# Substitutions in a helical minibinder against a Ruminococcus dockerin

The starting design is a 91-residue minibinder that lays three helices against a dockerin domain-containing protein from Ruminococcus flavefaciens.

Target: MDDQFLLGDVNGDKQINAVDVLSVLAYYALIFTDKDGDYNQQQKKPADVNNDGAINAVDVSNILAYYAYVSTTKENVAALEEYIKTK

Starting design: SKSLEKVAKKAQKGKKKVAKKIKSGSSPDVIIADAVNAVAEVAEEMMKADEEAKKAGKELISLVVNDLESVPGLSEKVKKAIEKAKKVGES

This is the structural model for those sequences.
Amino acid sequence: MDDQFLLGDVNGDKQINAVDVLSVLAYYALIFTDKDGDYNQQQKKPADVNNDGAINAVDVSNILAYYAYVSTTKENVAALEEYIKTK
Amino acid sequence: SKSLEKVAKKAQKGKKKVAKKIKSGSSPDVIIADAVNAVAEVAEEMMKADEEAKKAGKELISLVVNDLESVPGLSEKVKKAIEKAKKVGES
């Protein structure tokens, strides 16, 4: 694996989909319950989709909305980072 | 703490269900609706715990609903899942 990552692609499969949403949700649930989160840097960086240094409910919501947006948009699909900036 | 363990379990259950639907070739509408339902179930479990967890669960639902309502062209299946999640957040 090189250092490149796709924002929102937490599991490294080069896709941003509902599995990534629920992965981030599960991680948030672990942190919220005072357990050690077990994301490595390769998971943390793409999970922090608004780049605020935290992985939380905002990231869950942004990834899910983006997945829905991609699924309903026929042309000129924005990248996740641009979508978050303009919504 | 036993309520909070259920939160983590519900999140994992939702992840497994969605992963199976993706592998089986379910339509995006089904997958999005299942993801919304899973978020609502996790939030509902958070809301059974202490006041801090209840606030966090309501916030999770509010964020997801508000962000999804800004997306044009959602199917009726997804819209129904959003409305169900809204009702969970109001409890």

Binder helix 1 runs along the target from Asn17 to Thr33. Helix 2 meets target Leu22, Leu25, Phe32, Tyr67 and Ala68, while helix 3 and the following loop mainly cover target Ala57 to Thr72. The contacts are largely nonpolar, although binder Asp67 hydrogen-bonds to target Ser61 and forms a salt bridge with target Lys87.

All structures and binding effects described here come from computer prediction, not laboratory measurement. Each mutant is built on and compared with the reference, meaning the leading design at that point. Substituted positions always belong to the binder.

## V30D + A38I

In helix 2, Val30 has no consistent contact with the target, and Ala38 rests on target Leu22. Predicted binding is essentially unchanged, so the starting design remains the reference. Asp30 stays clear of the interface and Ile38 meets the same leucine, suggesting that position 38 has room for more bulk but gains little from it here.

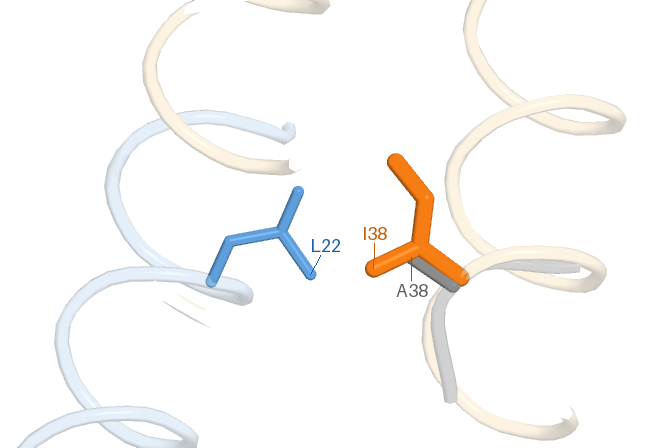
A38I beside target Leu22, with the old side chain in gray, the new one in orange and target residues in blue. The close-ups each come from a single predicted structure, whose polar contacts are dashed; the text counts only contacts that most of the models share.

## A53S + L63N

In helix 3, Ala53 grazes target Phe32, while Leu63 lies against target Ala57 and Val58 and makes a backbone hydrogen bond to target Ser61. The predicted effect is neutral, and neither substitution is kept. Ser53 still grazes Phe32, but Asn63 only brushes the leucine's partners. New contacts from binder Asp67 and Val71 may offset that loss.

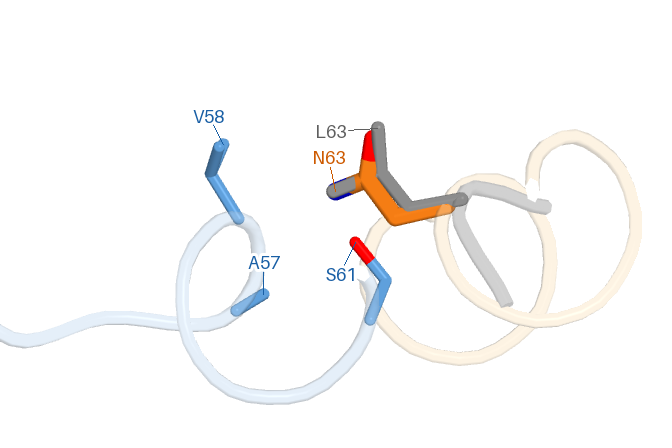
L63N with target Ala57, Val58 and Ser61.

## M46F

Met46, in helix 2, touches target Phe32. This mutant is expected to be a stronger binder and becomes the reference. Phe46 reaches target Tyr28 and Ala29 as well as Phe32, and binder Lys15 picks up target Val19. A rigid ring probably covers this aromatic patch better than a flexible methionine does.

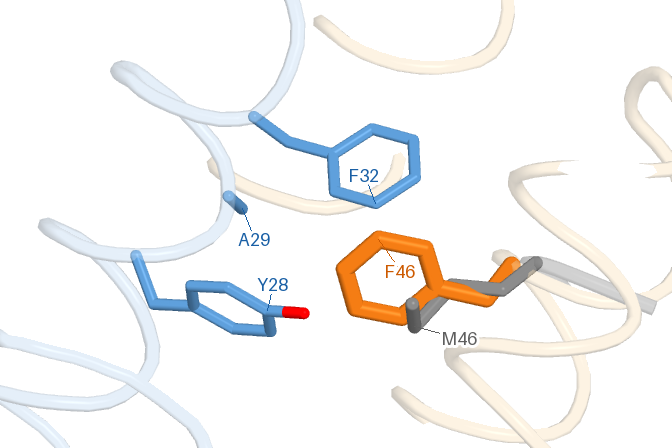
M46F with target Tyr28, Ala29 and Phe32.

## I22M + L74P

Ile22 in helix 1 contacts target Asn17, and loop residue Leu74 lightly touches target Ala68 and Thr72. Predicted binding hardly moves, so the reference stands. Met22 keeps the Asn17 contact, while Pro74 loses touch with the target, which suggests that Leu74's glancing contacts add little.

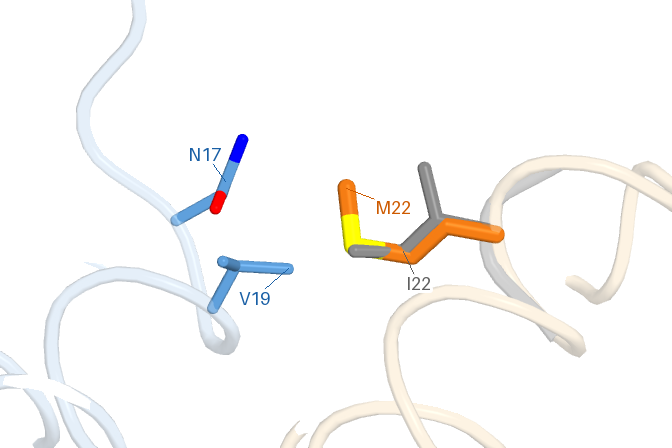
I22M with target Asn17 and Val19.

## A38I + E52K + V71I

Ala38 sits on target Leu22, Glu52 in helix 3 skims target Phe32, and loop residue Val71 covers target Ala65, Ala68 and Tyr69. The combination is predicted to boost binding, and all three substitutions enter the reference.

Ile38 and Ile71 keep the same partners with larger side chains, and Lys52 settles against Phe32. Fuller nonpolar packing, including the lysine's hydrocarbon stem, could explain the gain. A38I made no difference alongside V30D, which hints at the other two, but neither is tested alone.

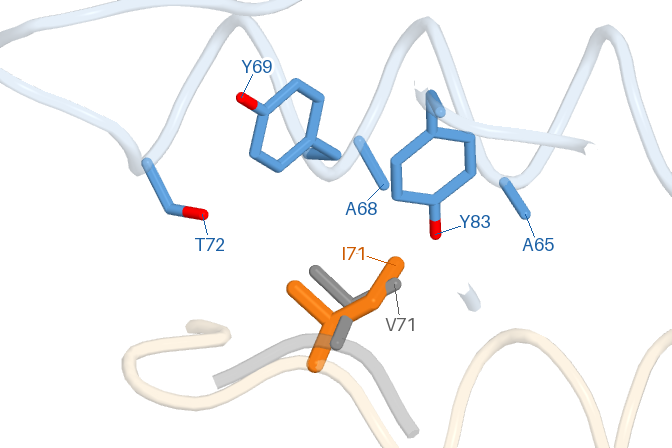
V71I with target Ala65, Ala68, Tyr69, Thr72 and Tyr83.

## P28N

Pro28, in helix 2, makes marginal contact with target Tyr67 and Ser71. The substitution is expected neither to help nor to hurt, and it is set aside. Asn28 hydrogen-bonds to Tyr67 and rests against Ser71. An exposed hydrogen bond may gain little because it replaces bonds to water.

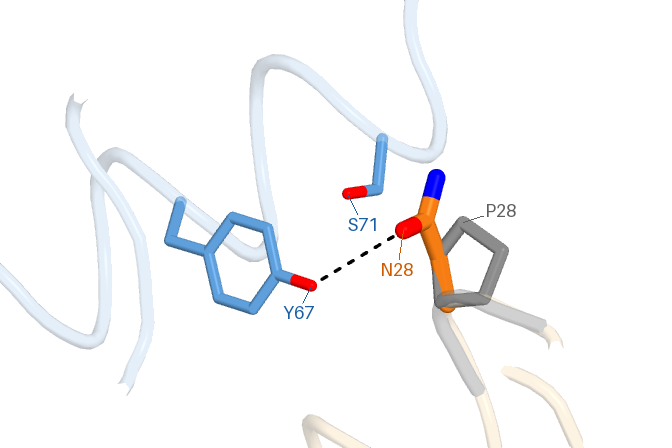
P28N with target Tyr67 and Ser71.

## A11Y + I22F

In helix 1, Ala11 nestles against target Leu25 and Ala26, and Ile22 touches target Asn17. Predicted binding is much weaker, and the mutant is dropped. Phe22 extends to target Gln15 and Tyr67, but Tyr11 finds no stable partner, and binder Val7 and Lys15 both lose contacts. The tyrosine may be too large for the alanine's space, though Phe22 could also be shifting the helix.

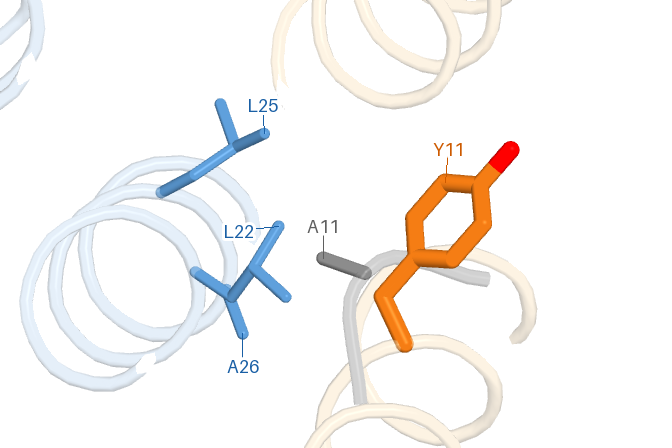
A11Y with target Leu22, Leu25 and Ala26.

## P28G + L68K

Pro28 grazes target Tyr67 and Ser71, while Leu68 in helix 3 lies on target Leu64 and Ala65. This pair is expected to hurt badly and is discarded. Neither new residue holds a contact, binder Val64 loses its backbone hydrogen bond to target Ser61, and binder Ile71 leaves target Tyr69. A charge on this nonpolar surface is the likely problem, although glycine could also loosen helix 2.

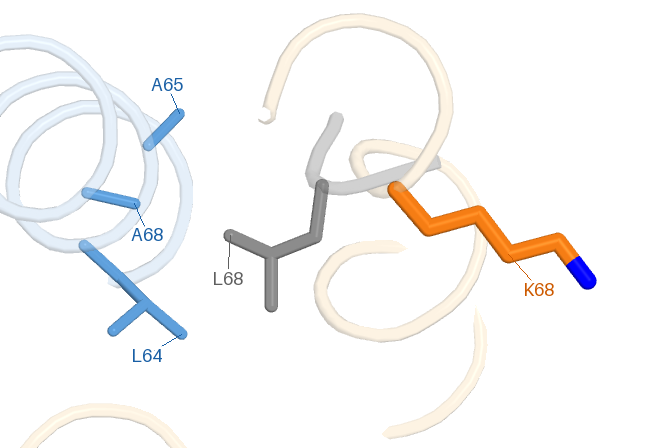
L68K with target Leu64, Ala65 and Ala68.

## K15H + I22T + I31T

Lys15 in helix 1 spans target Val19, Leu22 and Ser23. Ile22 meets target Asn17, and Ile31 in helix 2 leans on target Tyr67. Together the substitutions are predicted to diminish binding, so none is kept.

His15 retains the lysine's partners, Thr22 moves to Val19, and Thr31 trades packing for a hydrogen bond to Tyr67. Binder Val7 and Phe46 also lose contacts. Swapping isoleucines for threonines may give up too much nonpolar surface, but the individual effects cannot be separated.

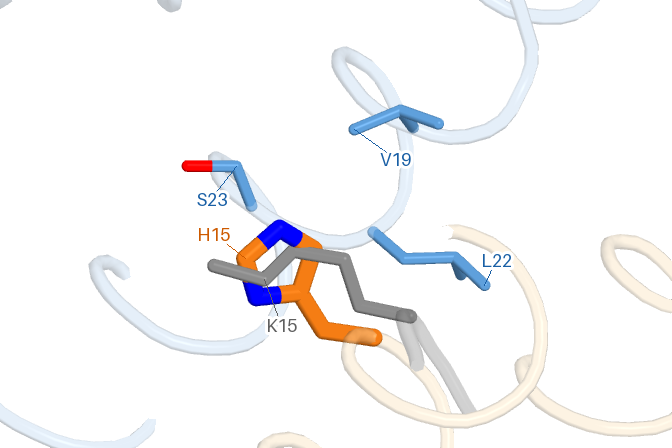
K15H with target Val19, Leu22 and Ser23.

## P28N + V39I

Pro28 lightly touches target Tyr67 and Ser71, and Val39, also in helix 2, just reaches target Val21, Leu22, Leu25 and Leu64. The predicted effect is positive, making this mutant the reference.

Asn28 again hydrogen-bonds to Tyr67, and Ile39 adds target Val60 to its light contacts. Since P28N alone was neutral on the same background, V39I appears to make the difference, alone or in concert with Asn28. Its extra carbon may help fill the space between the target's helices.

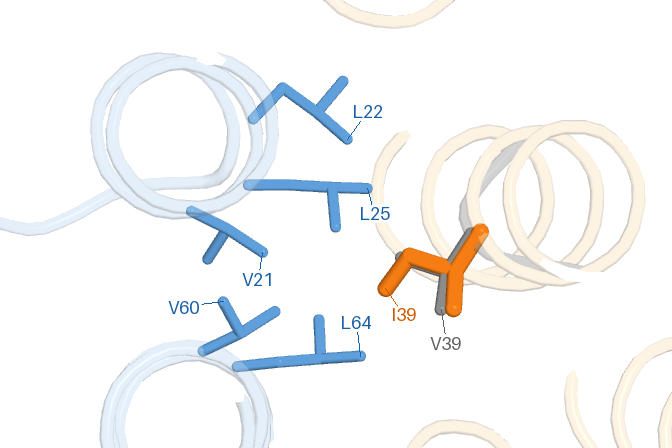
V39I with target Val21, Leu22, Leu25, Val60 and Leu64.

## S70G

Ser70, at the end of helix 3, makes no lasting contact with the target. Predicted binding stays about level, and the serine is retained. Gly70 is likewise out of contact, consistent with a position that contributes little to the interface.

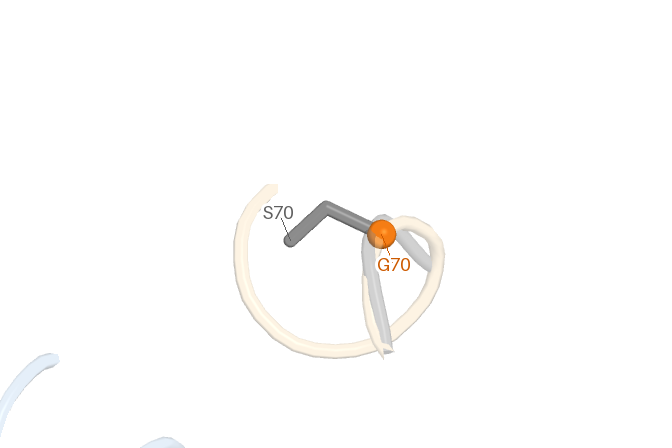
S70G, with no target residue near enough to be drawn.

## A11V + V36T

Ala11 fits against target Leu25 and Ala26, and Val36 in helix 2 brushes target Leu64. The mutant is expected to be a weaker binder and is not adopted. Val11 adds target Leu22, but binder Val7, Ala8 and Val18 lose contacts, as though the branched side chain nudges helix 1 out of place. Thr36 still brushes Leu64, now with a polar side chain, and could equally be responsible.

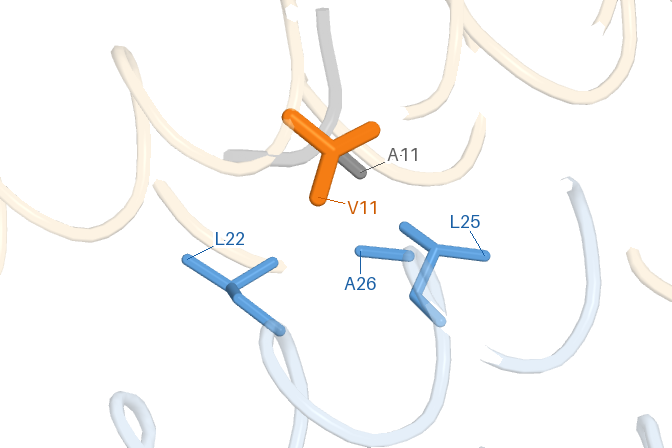
A11V with target Leu22, Leu25 and Ala26.

## A35R + I38Y + L68F

Ala35 in helix 2 skims target Ala18 and Leu64, Ile38 contacts target Leu22, and Leu68 covers target Leu64 and Ala65. The predicted effect is strongly negative, so the reference stays.

Arg35 presses on target Ala18, Tyr38 adds target Leu25, and Phe68 adds target Ala68. Meanwhile, binder Leu4, Ala11 and Ile71 each lose a partner. So much bulk in the middle of the interface probably keeps its ends from seating.

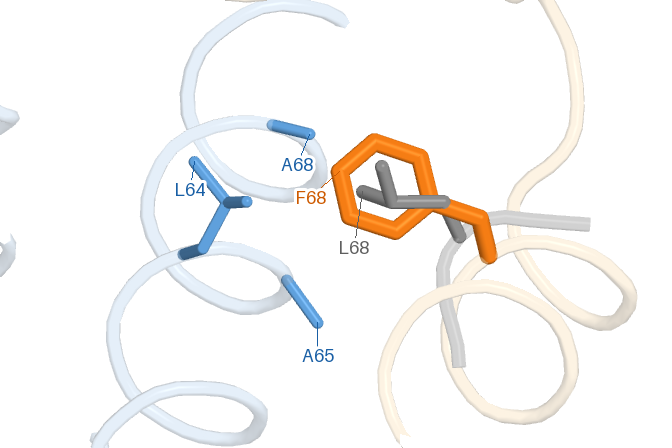
L68F with target Leu64, Ala65 and Ala68.

## N28D + K52P + I71N

Asn28 hydrogen-bonds to target Tyr67, Lys52 lies on target Phe32, and Ile71 covers target Ala65, Ala68 and Tyr69. Predicted binding is weaker, and the mutant is rejected.

Asp28 preserves the asparagine's contacts, but Pro52 hardly reaches Phe32 and may distort helix 3. Asn71 exchanges its packing for hydrogen bonds to target Thr72 and the backbone of target Ala68, which plausibly fail to repay the lost nonpolar contact.

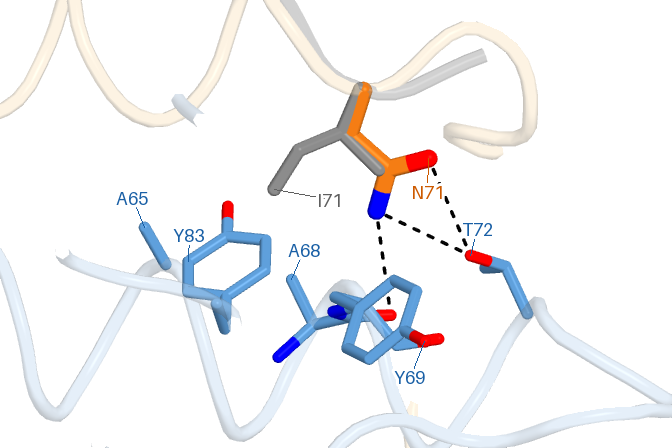
I71N with target Ala65, Ala68, Tyr69, Thr72 and Tyr83.

## S3E + V36T

Ser3 in helix 1 sits away from the target, and Val36 grazes target Leu64. These substitutions are expected to hurt and are not carried forward. The contacts are unchanged and do not explain the result. V36T now appears in two unfavorable mutants, so its hydroxyl may be poorly accommodated, but it is never tested alone.

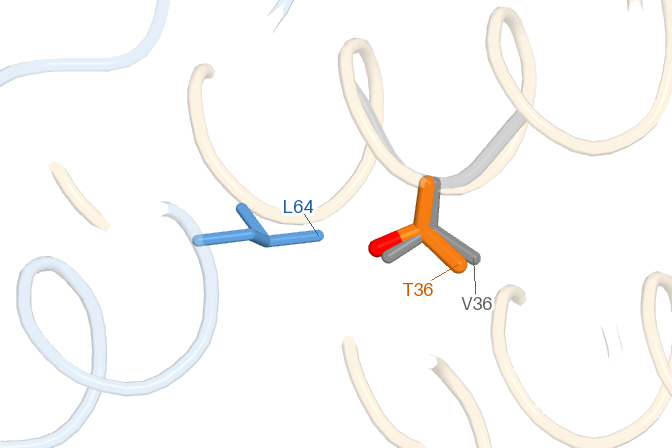
V36T beside target Leu64.

## A8P + A56F + L60Y

Ala8 in helix 1 touches target Leu30. In helix 3, Ala56 meets target Phe32, and Leu60 rests on target Ala57 and Val60. The set is predicted to diminish binding sharply and is dropped.

Pro8 gains target Ala29 and Thr33, Phe56 gains target Tyr28 and Ala57, and Tyr60 trades target Val60 for Leu25. However, binder Phe46 loses Tyr28 and Ala29, and Lys52 loses Phe32. The new rings may crowd out existing packing, and proline may disturb helix 1.

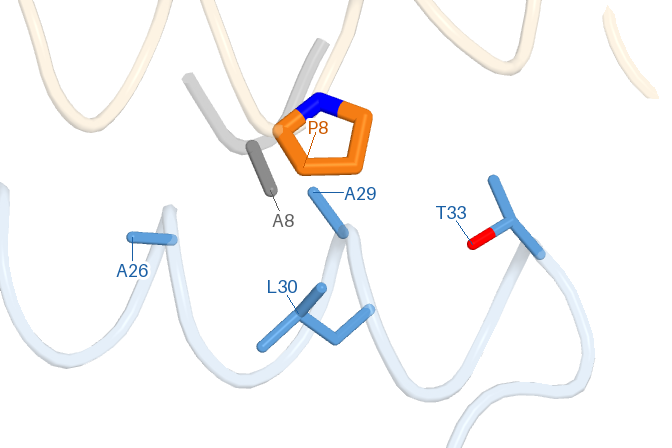
A8P with target Ala26, Ala29, Leu30 and Thr33.

## A8K + L74A

Ala8 contacts target Leu30, while Leu74 skims target Ala68 and Thr72. This mutant is expected to be a far weaker binder, leaving the reference in place. Lys8 still touches Leu30, and Ala74 falls out of contact, which hardly accounts for so large a drop. Losing Leu74 was tolerated in the mutant carrying L74P, so suspicion falls tentatively on a long, charged residue at position 8.

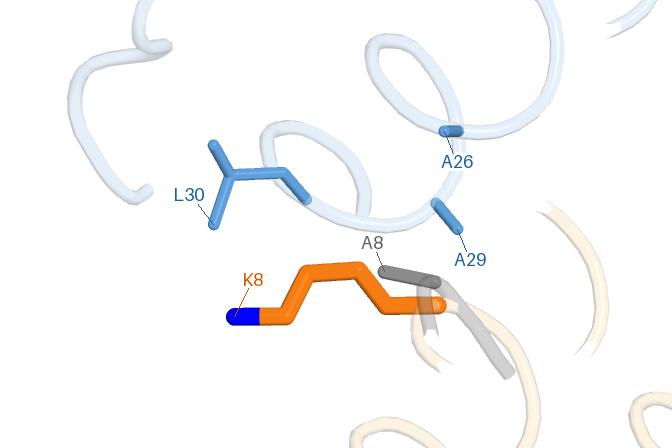
A8K with target Ala26, Ala29 and Leu30.

## I31H

Ile31 leans on target Tyr67. The predicted effect is negative, so the isoleucine stays. His31 keeps that contact and adds a hydrogen bond to the tyrosine, but binder Val7 and Val18 lose target Ala29 and Ala18, respectively. The polar ring may seat the binder less well than an aliphatic side chain, in line with the earlier mutant carrying I31T.

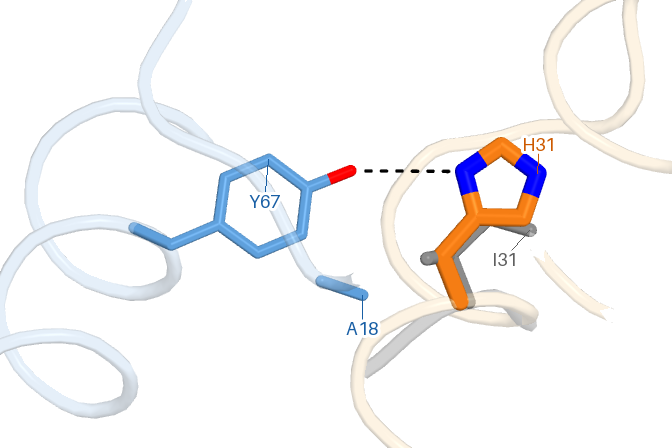
I31H with target Ala18 and Tyr67.

## The final design and what this target wants

The best design overall carries P28N + A38I + V39I + M46F + E52K + V71I. It is expected to be a much stronger binder than the starting design, and its interface is predicted with confidence.

Final design: SKSLEKVAKKAQKGKKKVAKKIKSGSSNDVIIADAVNIIAEVAEEFMKADEKAKKAGKELISLVVNDLESIPGLSEKVKKAIEKAKKVGES

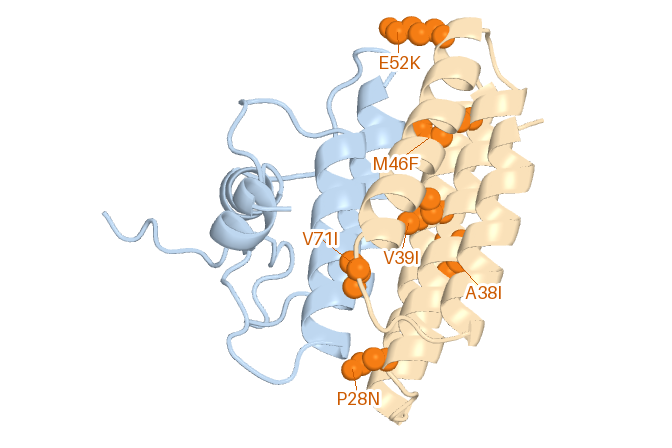
The final complex, with the target in pale blue, the binder in pale orange and side chains that differ from the start as orange spheres.

The predictions favor closely fitted nonpolar packing. The clearest case is an aromatic ring at binder position 46, against target Tyr28, Ala29 and Phe32. Isoleucine is favored at 39, near target Leu22, Leu25 and Leu64, and at 31, against target Tyr67. With less certainty, because they changed in groups, position 68 suits leucine, 71 isoleucine, 52 lysine and 36 valine, while 8 and 11 suit alanine. Binder Asp67 retains its polar links to target Ser61 and Lys87, but its importance is untested.

The predictions argue against loading the close-fitting positions 8, 11, 35, 56 and 60 with bulky residues, placing a charge at 68, or trading hydrophobic side chains at 31 and 71 for hydrogen bonds. Several such mutants gain contacts locally while losing others farther away, so a substitution is best judged by how the whole binder sits.